Designing a nanobody against a Sphingomonadaceae acetyl esterase/lipase

Our target is an acetyl esterase/lipase from Sphingomonadaceae: MIVTSTAWAQTPSDNQHALIGPPQLHALPVTAPTLVEAYGPDPLQIGELRLPAGPGPFPVVMVIHGGCWTKGYETLAGTAPLASALTDKGVATWNIEYRQVGDTRGGWPGTFQDWGAALDHLRVLARTQPLDLKHVVTVGHSAGAHAALWLAARPRLPADSEVRGADPLKVSAAVAIDGPGDLRTLYGFDKDSRMRSRQCGTSTSAT

Our starting nanobody, numbered sequentially along the chain, is: QVQLQESGGGLVQAGGSLRLSCAASGNIYSMAVAGWYRQAPGKEREFVAAINVVGGTNYADSVKGRFTISRDNAKNTVYLQMNSLKPEDTAVYYCASIAYGYWGQGTQVTVSS

Predicted starting complex, target first:
């Protein structure tokens, strides 16, 4: 019985501390994005912006799906319910797609360049949308948590790094969602919440 | 959910042209990345072309220069213009909501020598 396995056992009384796995995240309602916008010329370089009710400006949560950064595992559709739920709590969400290992020009450096370009595209969105770019949080699910943490550290990369970007947008915090039941919220750079971004590509075959 | 309906398939001689259409209804936002795949008998389904909401495109090497993907956002329709058709292009062609994993029922394209 699908209803009995998800309905009462997953009551969000403790909210972010409830044990919610990926299947239950996919079952949560999805609201239509306020807009969909490209941050680059490849078809996968897009994101979905969801704005909450009210005038803003809103703090922003960039949501990054996982799936081992490998084509065929996960897409932004898997994180759309999470983005919708966060938007219902009064933050703007930027739920991104990106090139992965197996996509044309995916992997290194393309995947990392996409993460950076998607984040920095918030400046373009802020020209017309009520976004508070002084308060930007990255949230990654599973392997996307590695991306969220990396984006917080990206401004420290050398200026000639091919993945840094010219003017990396500063991230206020990074949040890692490390599989079923390990939902955590971080404000500031929190080194103790180290993500076990499983290097699905490095665990057996990618090296 | 999105519903996808392909049309425009048929029989055509080598060197000819066809235009496929994919009409989308329902949750239209899921067509932000849309595309075409094809499956020939005895082969795996393969990528043909993709287009995003602002017209960014990508093509399989085997169809570059011959096929053009386009979209009309006002009609929620995605197109595949197929020119210089070869017998090797014979397949069932599927419209897809790529990021959300929805598929149409497919339309047969047959290219005769």
């Amino acid at each position: 019985m699908i209803v009995t396995s998800t309905a009462w056992a997953q009551t969000p009384s403790d909210n972010q501390h409830a044990l919610i796995g990926p299947p239950q995240l996919h079952a949560l309602p999805v609201t239509a994005p306020t807009l969909v916008e490209a941050y680059g010329p490849d078809p996968l370089q897009i994101g979905e912006l969801r704005l909450p009710a009210g005038p803003g400006p809103f703090p922003v949560v960039m949501v990054i799906h996982g799936g081992c950064w490998t084509k065929g595992y996960e897409t932004l559709a898997g994180t759309a319910p999470l983005a919708s739920a966060l938007t219902d709590k009064g933050v703007a969400t930027w739920n991104i797609e990106y090139r992965q290992v197996g996509d044309t020009r995916g992997g290194w450096p393309g995947t990392f360049q996409d993460w950076g370009a998607a984040l920095d595209h918030l400046r373009v969105l802020a020209r017309t949308q009520p976004l508070d770019l002084k308060h930007v949080v990255t949230v990654g699910h599973s392997a996307g948590a590695h991306a969220a943490l990396w984006l917080a550290a990206r401004p420290r990369l050398p200026a000639d790094s091919e993945v840094r970007g010219a003017d990396p947008l500063k991230v206020s915090a990074a949040v890692a969602i490390d599989g079923p039941g390990d939902l955590r919220t971080l404000y500031g750079f929190d080194k103790d919440s180290r993500m076990r971004s499983r290097q699905c590509g490095t665990s057996t075959s990618a090296t | 959910q999105v519903q996808l309906q392909e049309s425009g398939g048929g029989l055509v001689q080598a060197g000819g042209s066809l235009r496929l259409s994919c009409a989308a209804s329902g949750n239209i936002y899921s067509m932000a990345v849309a595309g075409w795949y094809r499956q020939a008998p005895g082969k795996e389904r393969e990528f043909v072309a993709a287009i995003n909401v602002v017209g960014g495109t990508n093509y399989a090497d085997s169809v570059k220069g011959r096929f053009t993907i386009s979209r009309d956002n006002a009609k929620n329709t995605v197109y595949l213009q197929m020119n210089s058709l070869k017998p090797e292009d014979t397949a069932v062609y599927y419209c897809a909501s790529i990021a959300y994993g929805y598929w149409g029922q497919g339309t047969q394209v047959t290219v005769s020598s």

Every structure and binding effect here is computed, and none is measured.

We begin with Y29->R + G56->A. The binder's Y29, in CDR1, rests against target A32 and P33, while G56, in CDR2, grazes target P41 and P43. The pair is predicted to compromise affinity, so the starting design remains the current lead. The pose shifts, R29 keeps only P33, and A56 makes just glancing contacts. A flexible, charged chain may cover this nonpolar patch less well than a ring.

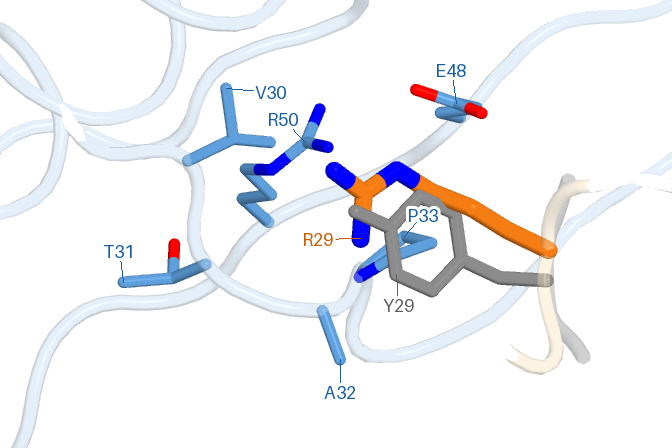
Y29->R near target A32 and P33, with the old side chain gray, the new one orange and target residues blue. Throughout, dashed lines are the polar contacts of just the one model drawn; the text counts only contacts that most of the models share.

Round two changes the same two contacting residues, with Y29->V + G56->Y. This variant is predicted to bind far less strongly than the current lead. V29 retains only P33, Y56 lies against target A38 and P41, and the binder's A32 leaves target V36. The bulk at 56 may displace the binder, though losing Y29 could also be responsible.

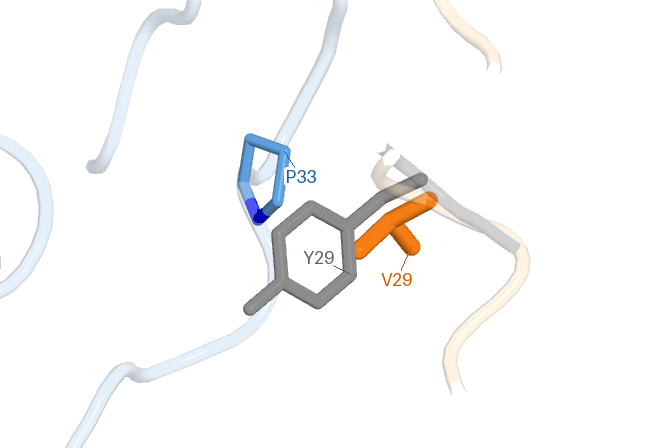
Y29->V beside target P33, with the old binder laid onto the new pose.

Next comes G56->N + A99->I. G56 only skims the target, and A99, in CDR3, makes a backbone hydrogen bond to target T75. Following these substitutions, the binder is expected to bind more strongly, and it becomes the current lead. N56 hydrogen-bonds to the backbone of target G40 and leans on P41. I99 keeps the T75 bond and adds packing against target L76 and E97. As the pose adjusts, the binder's N52 also bonds to the backbone of target P43. Both a new polar anchor and a better-filled surface plausibly help.

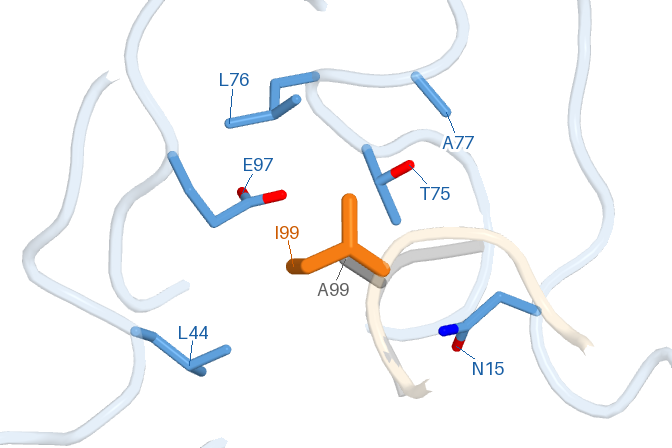
A99->I near target T75, L76 and E97, with the old binder laid onto the new pose.

Round four takes two CDR3 residues with no steady target contact, in G101->L + Y102->V. The pair is neutral for predicted binding, and we leave it behind. L101 reaches target T75 and the binder's N58 bonds to target D42, but its Y100 loses a hydrogen bond to target E48. Gains and losses may cancel.

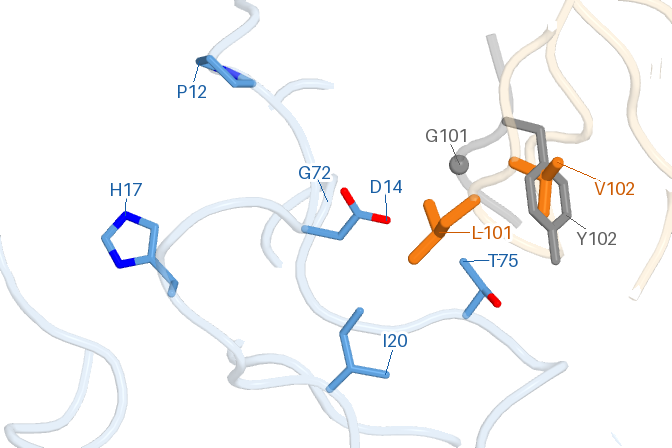
G101->L + Y102->V, with target H17, I20 and T75.

Now consider Y100->W + Y102->F. The binder's Y100 hydrogen-bonds to target E48 and sits against L76 and A77, while Y102 has no stable partner. For this variant, modelled binding deteriorates sharply. No reliable pose emerges, so we can only suspect that tryptophan, larger and lacking the hydroxyl, fits the Y100 site poorly.

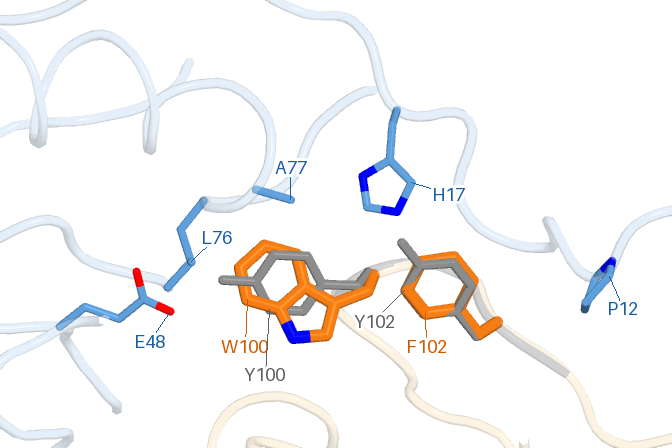
Y100->W + Y102->F near target E48, L76 and A77, with the variant laid onto the earlier pose.

Round six is N52->V + I99->T. N52 bonds to the backbone of target P43 and contacts P43 and I46, and I99 lies against target L76 and E97. These substitutions severely compromise predicted affinity, and the binder's placement is uncertain. Valine cannot make asparagine's side-chain hydrogen bond, and threonine offers less nonpolar surface than isoleucine, so either could be costly.

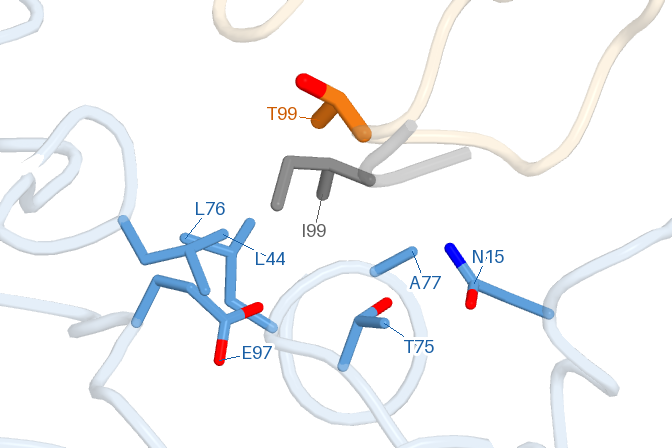
I99->T near target T75, L76 and E97, with the variant laid onto the earlier pose.

With I99->G + Y100->H, we change both CDR3 residues that touch target L76. The variant is predicted to bind much less strongly than the current lead. G99 merely brushes target T75, and H100 holds on to A77 alone. The hydrogen bonds to T75 and E48 and all their packing on L76 are gone, which likely outweighs new CDR1 and CDR2 contacts with target L44 and D42.

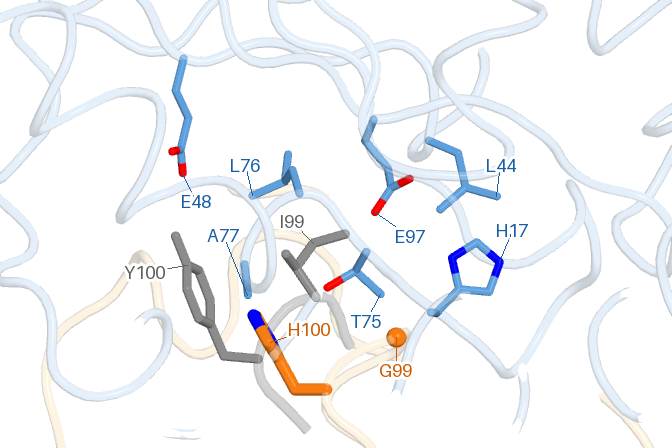
I99->G + Y100->H, with target E48, T75, L76 and A77.

Round eight brings N27->D + I99->Y. N27, in CDR1, hardly touches target A32, whereas I99 is seated against target T75, L76 and E97. Following this change, computed binding is far weaker, with no trustworthy pose. A tyrosine may be too large for the space isoleucine fills, although we cannot rule out the new charge at 27.

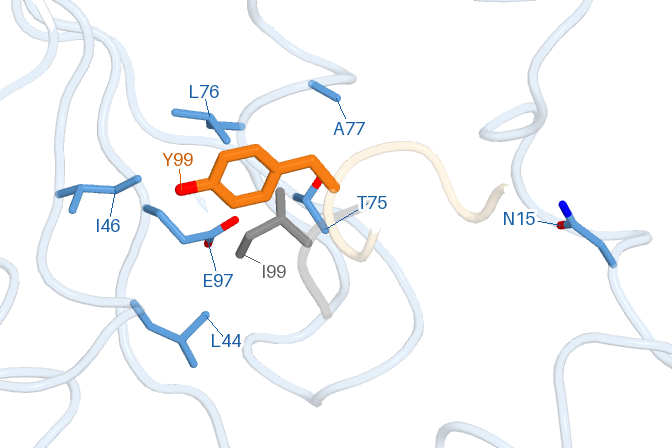
I99->Y, with target T75, L76 and E97.

Then we have Y100->N + Y102->I, replacing the tyrosine that bonds to target E48 and its neighbor outside the steady interface. The pair is strongly unfavorable for predicted binding, and the complex has no dependable pose. Asparagine is probably too short to span E48, L76 and A77. Position 102 accepted the similar valine earlier, which points suspicion toward 100.

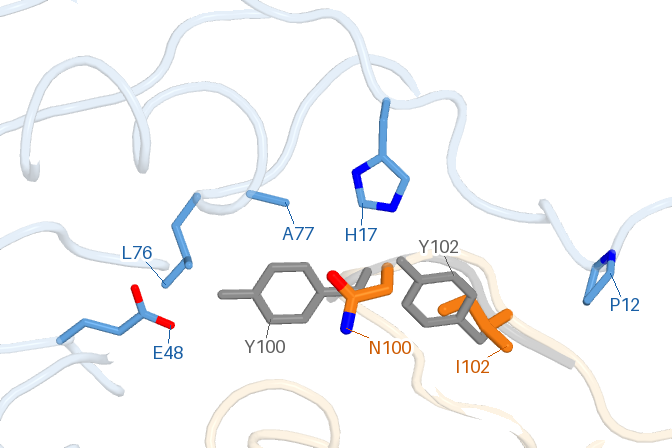
Y100->N + Y102->I near target E48, L76 and A77, with the variant laid onto the earlier pose.

Round ten is I98->V + G101->D, at CDR3 positions that make no lasting target contact. For this variant, predicted binding persists essentially unchanged, and we keep the current lead. V98 grazes target T75, D101 finds no partner, and the binder's I99 picks up target A77. These flanking positions seem to have some latitude.

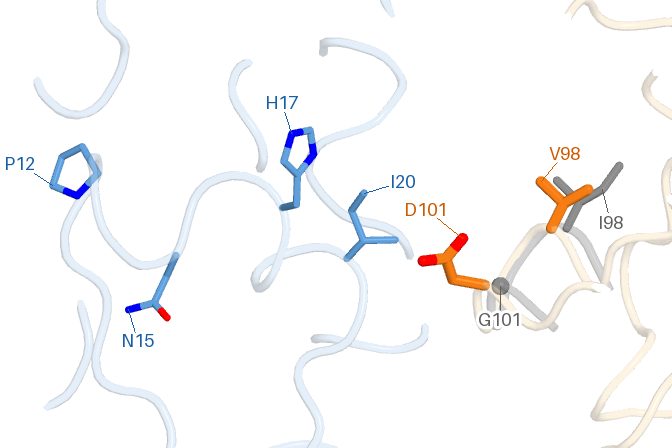
I98->V + G101->D, with target P12, N15, H17 and I20.

We turn to CDR2 with V54->A + N58->K. V54 just brushes target A38, and N58 rests on target P43. The pair boosts predicted affinity, giving us a new current lead. A54 still only brushes A38, but K58 forms a salt bridge with target D42 and lies against P43 and W8. The binder's Y37 gains target P12, while its A50 leaves P43. Charge pairing is an appealing explanation, but the lysine is not tested alone.

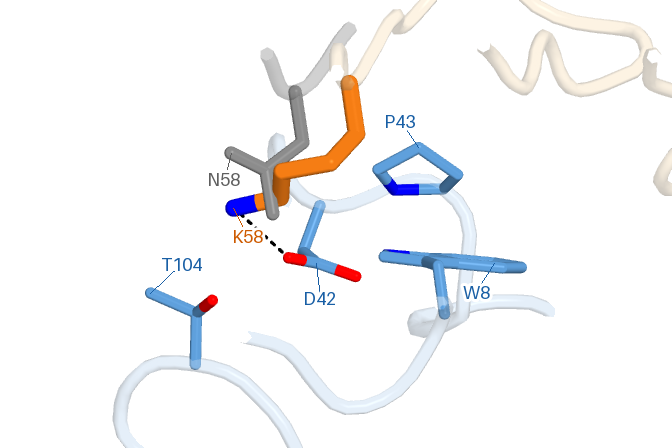
N58->K, with target W8, D42 and P43.

Round twelve is S30->R + M31->F, where neither CDR1 residue has a steady hold on the target. This variant is predicted to bind more strongly, and it takes over as the current lead. R30 only grazes target V30, and F31 has no stable contact. The pose shifts, returning the binder's A50 to target P43 and releasing contacts with target W8 and P12. The contacts do not readily explain the gain.

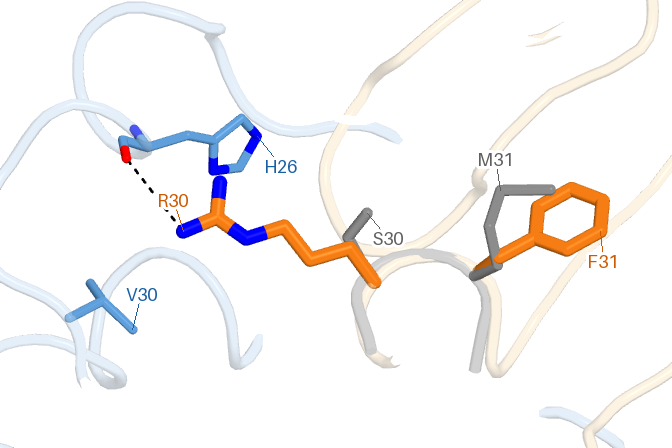
S30->R + M31->F, with target H26 and V30.

Next is K58->S + G101->D. K58 pairs with target D42 and touches P43, while G101 has no regular partner. Following these substitutions, the binder is expected to bind about as strongly as before, and the current lead stays. S58 keeps P43 without the salt bridge, and D101 again makes no steady contact. So the bridge appears dispensable here, perhaps because water competes for surface charges.

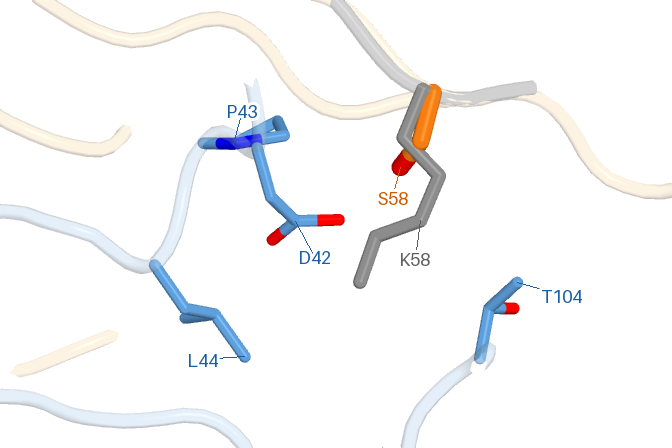
K58->S, with target D42 and P43.

Round fourteen is Y29->F + S97->K. Y29 covers target A32 and P33, and S97, at the base of CDR3, has no steady target contact. The pair is highly unfavorable for modelled binding, and no convincing pose is found. Phenylalanine removes only a hydroxyl, so I suspect that the long, charged lysine disturbs CDR3, but we cannot separate the two.

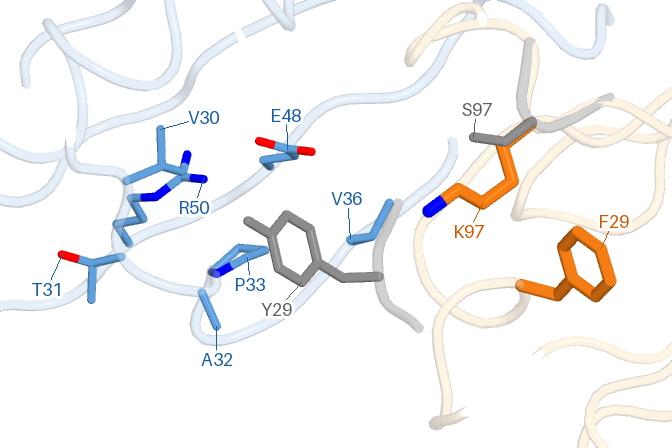
Y29->F + S97->K near target A32 and P33, with the variant laid onto the earlier pose.

Now take V33->W + Y100->W. The binder's V33 nestles against target P43 and I46, and Y100 against E48, L76 and A77. For this variant, computed binding deteriorates greatly, and the pose is again unreliable. Two large rings may overcrowd sites suited to smaller side chains, in keeping with the earlier W100 variant.

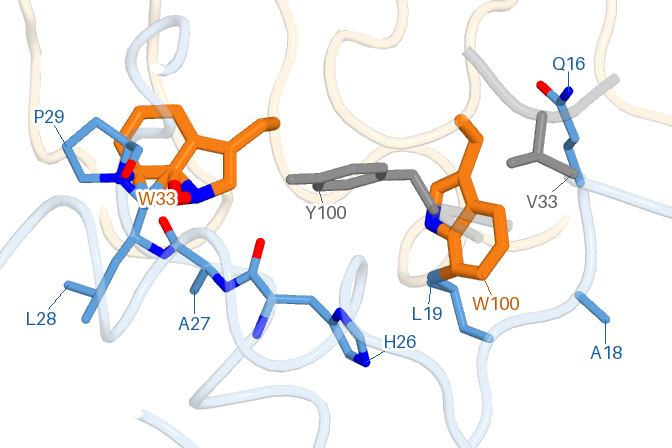
V33->W + Y100->W, with target Q16, L19, H26 and L28.

Round sixteen is R30->S + I98->L. R30 lightly touches target V30, and I98 has no steady contact. These substitutions compromise predicted affinity. S30 loses its touch and L98 skims target T75. The binder's Y29 slides from target A32 toward L35 and V36, and Y100 no longer packs against target E48. Both positions may therefore act indirectly, by positioning the tyrosines.

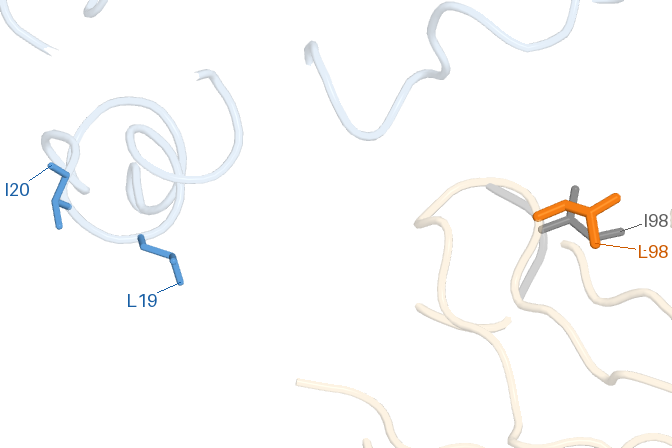
I98->L, with target L19 and I20.

We stay in CDR1 for Y29->Q + R30->Y, replacing the ring on target A32 and P33 and the arginine near target V30. The variant is predicted to bind less strongly than the current lead. Q29 keeps only P33, and Y30 remains at the fringe of V30. As with arginine and valine at 29, the lost A32 contact may contribute.

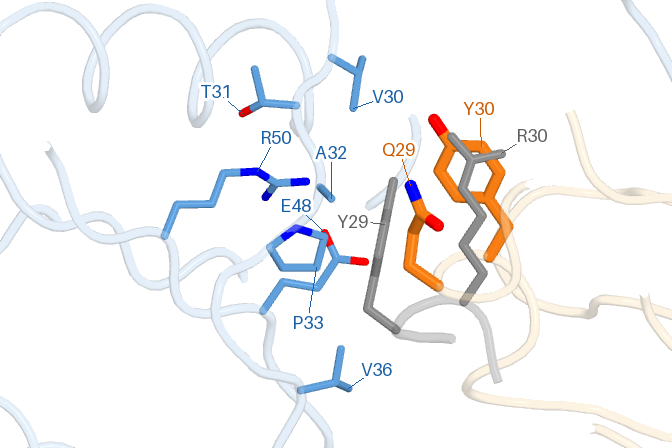
Y29->Q + R30->Y, with target V30, A32 and P33.

Round eighteen is Y29->G + Y100->D, removing the tyrosine on target A32 and P33 and the one on E48, L76 and A77. Following this change, the binder is expected to bind more weakly. G29 has no steady contact, D100 only skims target P22, P23, Q24 and A77, and the binder's A32 leaves target V36. Both rings' packing is lost, and target E48 may repel the aspartate.

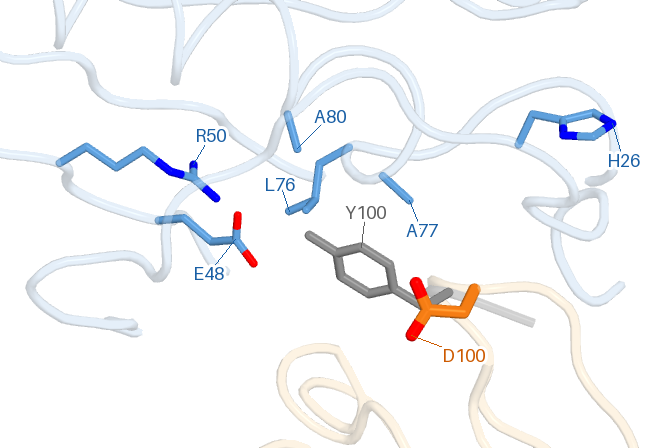
Y100->D, with target E48, R50, L76 and A77.

The best design overall is the one from round twelve, carrying S30->R + M31->F + V54->A + G56->N + N58->K + A99->I. It has a confidently modelled interface and is predicted to bind far better than the start.

Its sequence is: QVQLQESGGGLVQAGGSLRLSCAASGNIYRFAVAGWYRQAPGKEREFVAAINVAGNTKYADSVKGRFTISRDNAKNTVYLQMNSLKPEDTAVYYCASIIYGYWGQGTQVTVSS

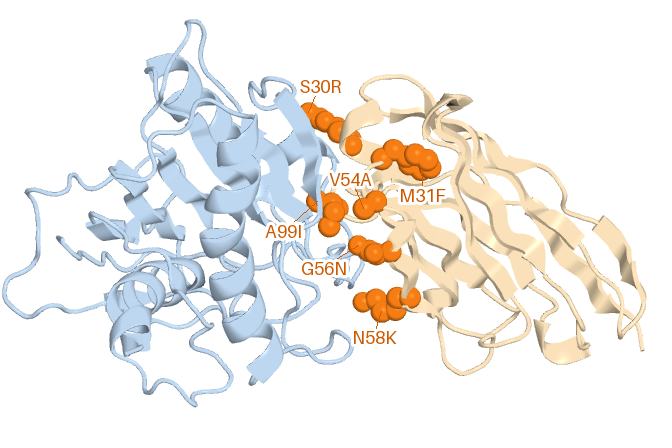
The whole final complex, with the target pale blue, the binder pale orange and side chains that differ from the start as orange spheres.

So what does this target want? Remembering that the substitutions always came in pairs, the predictions favor a CDR3 with a medium-sized hydrophobic isoleucine at 99, against target L76 and E97 with its backbone bonded to T75, and a tyrosine at 100, spanning target E48, L76 and A77. In CDR1 they favor a tyrosine at 29 over target A32 and P33, with small nonpolar residues at 32 and 33 facing target V36, P43 and I46. Arginine at 30 and phenylalanine at 31 help as a pair, for unclear reasons.

In CDR2 they favor asparagines at 52 and 56, bonding to the target backbone at P43 and G40, with A50 also resting on P43. Lysine at 58 complements target D42 but appears replaceable, and 101 is fairly tolerant. The predictions argue against replacing Y29 or Y100, against glycine, threonine or tyrosine at 99, and, more tentatively, against valine at 52, bulky rings at 33 or 56 and lysine at 97.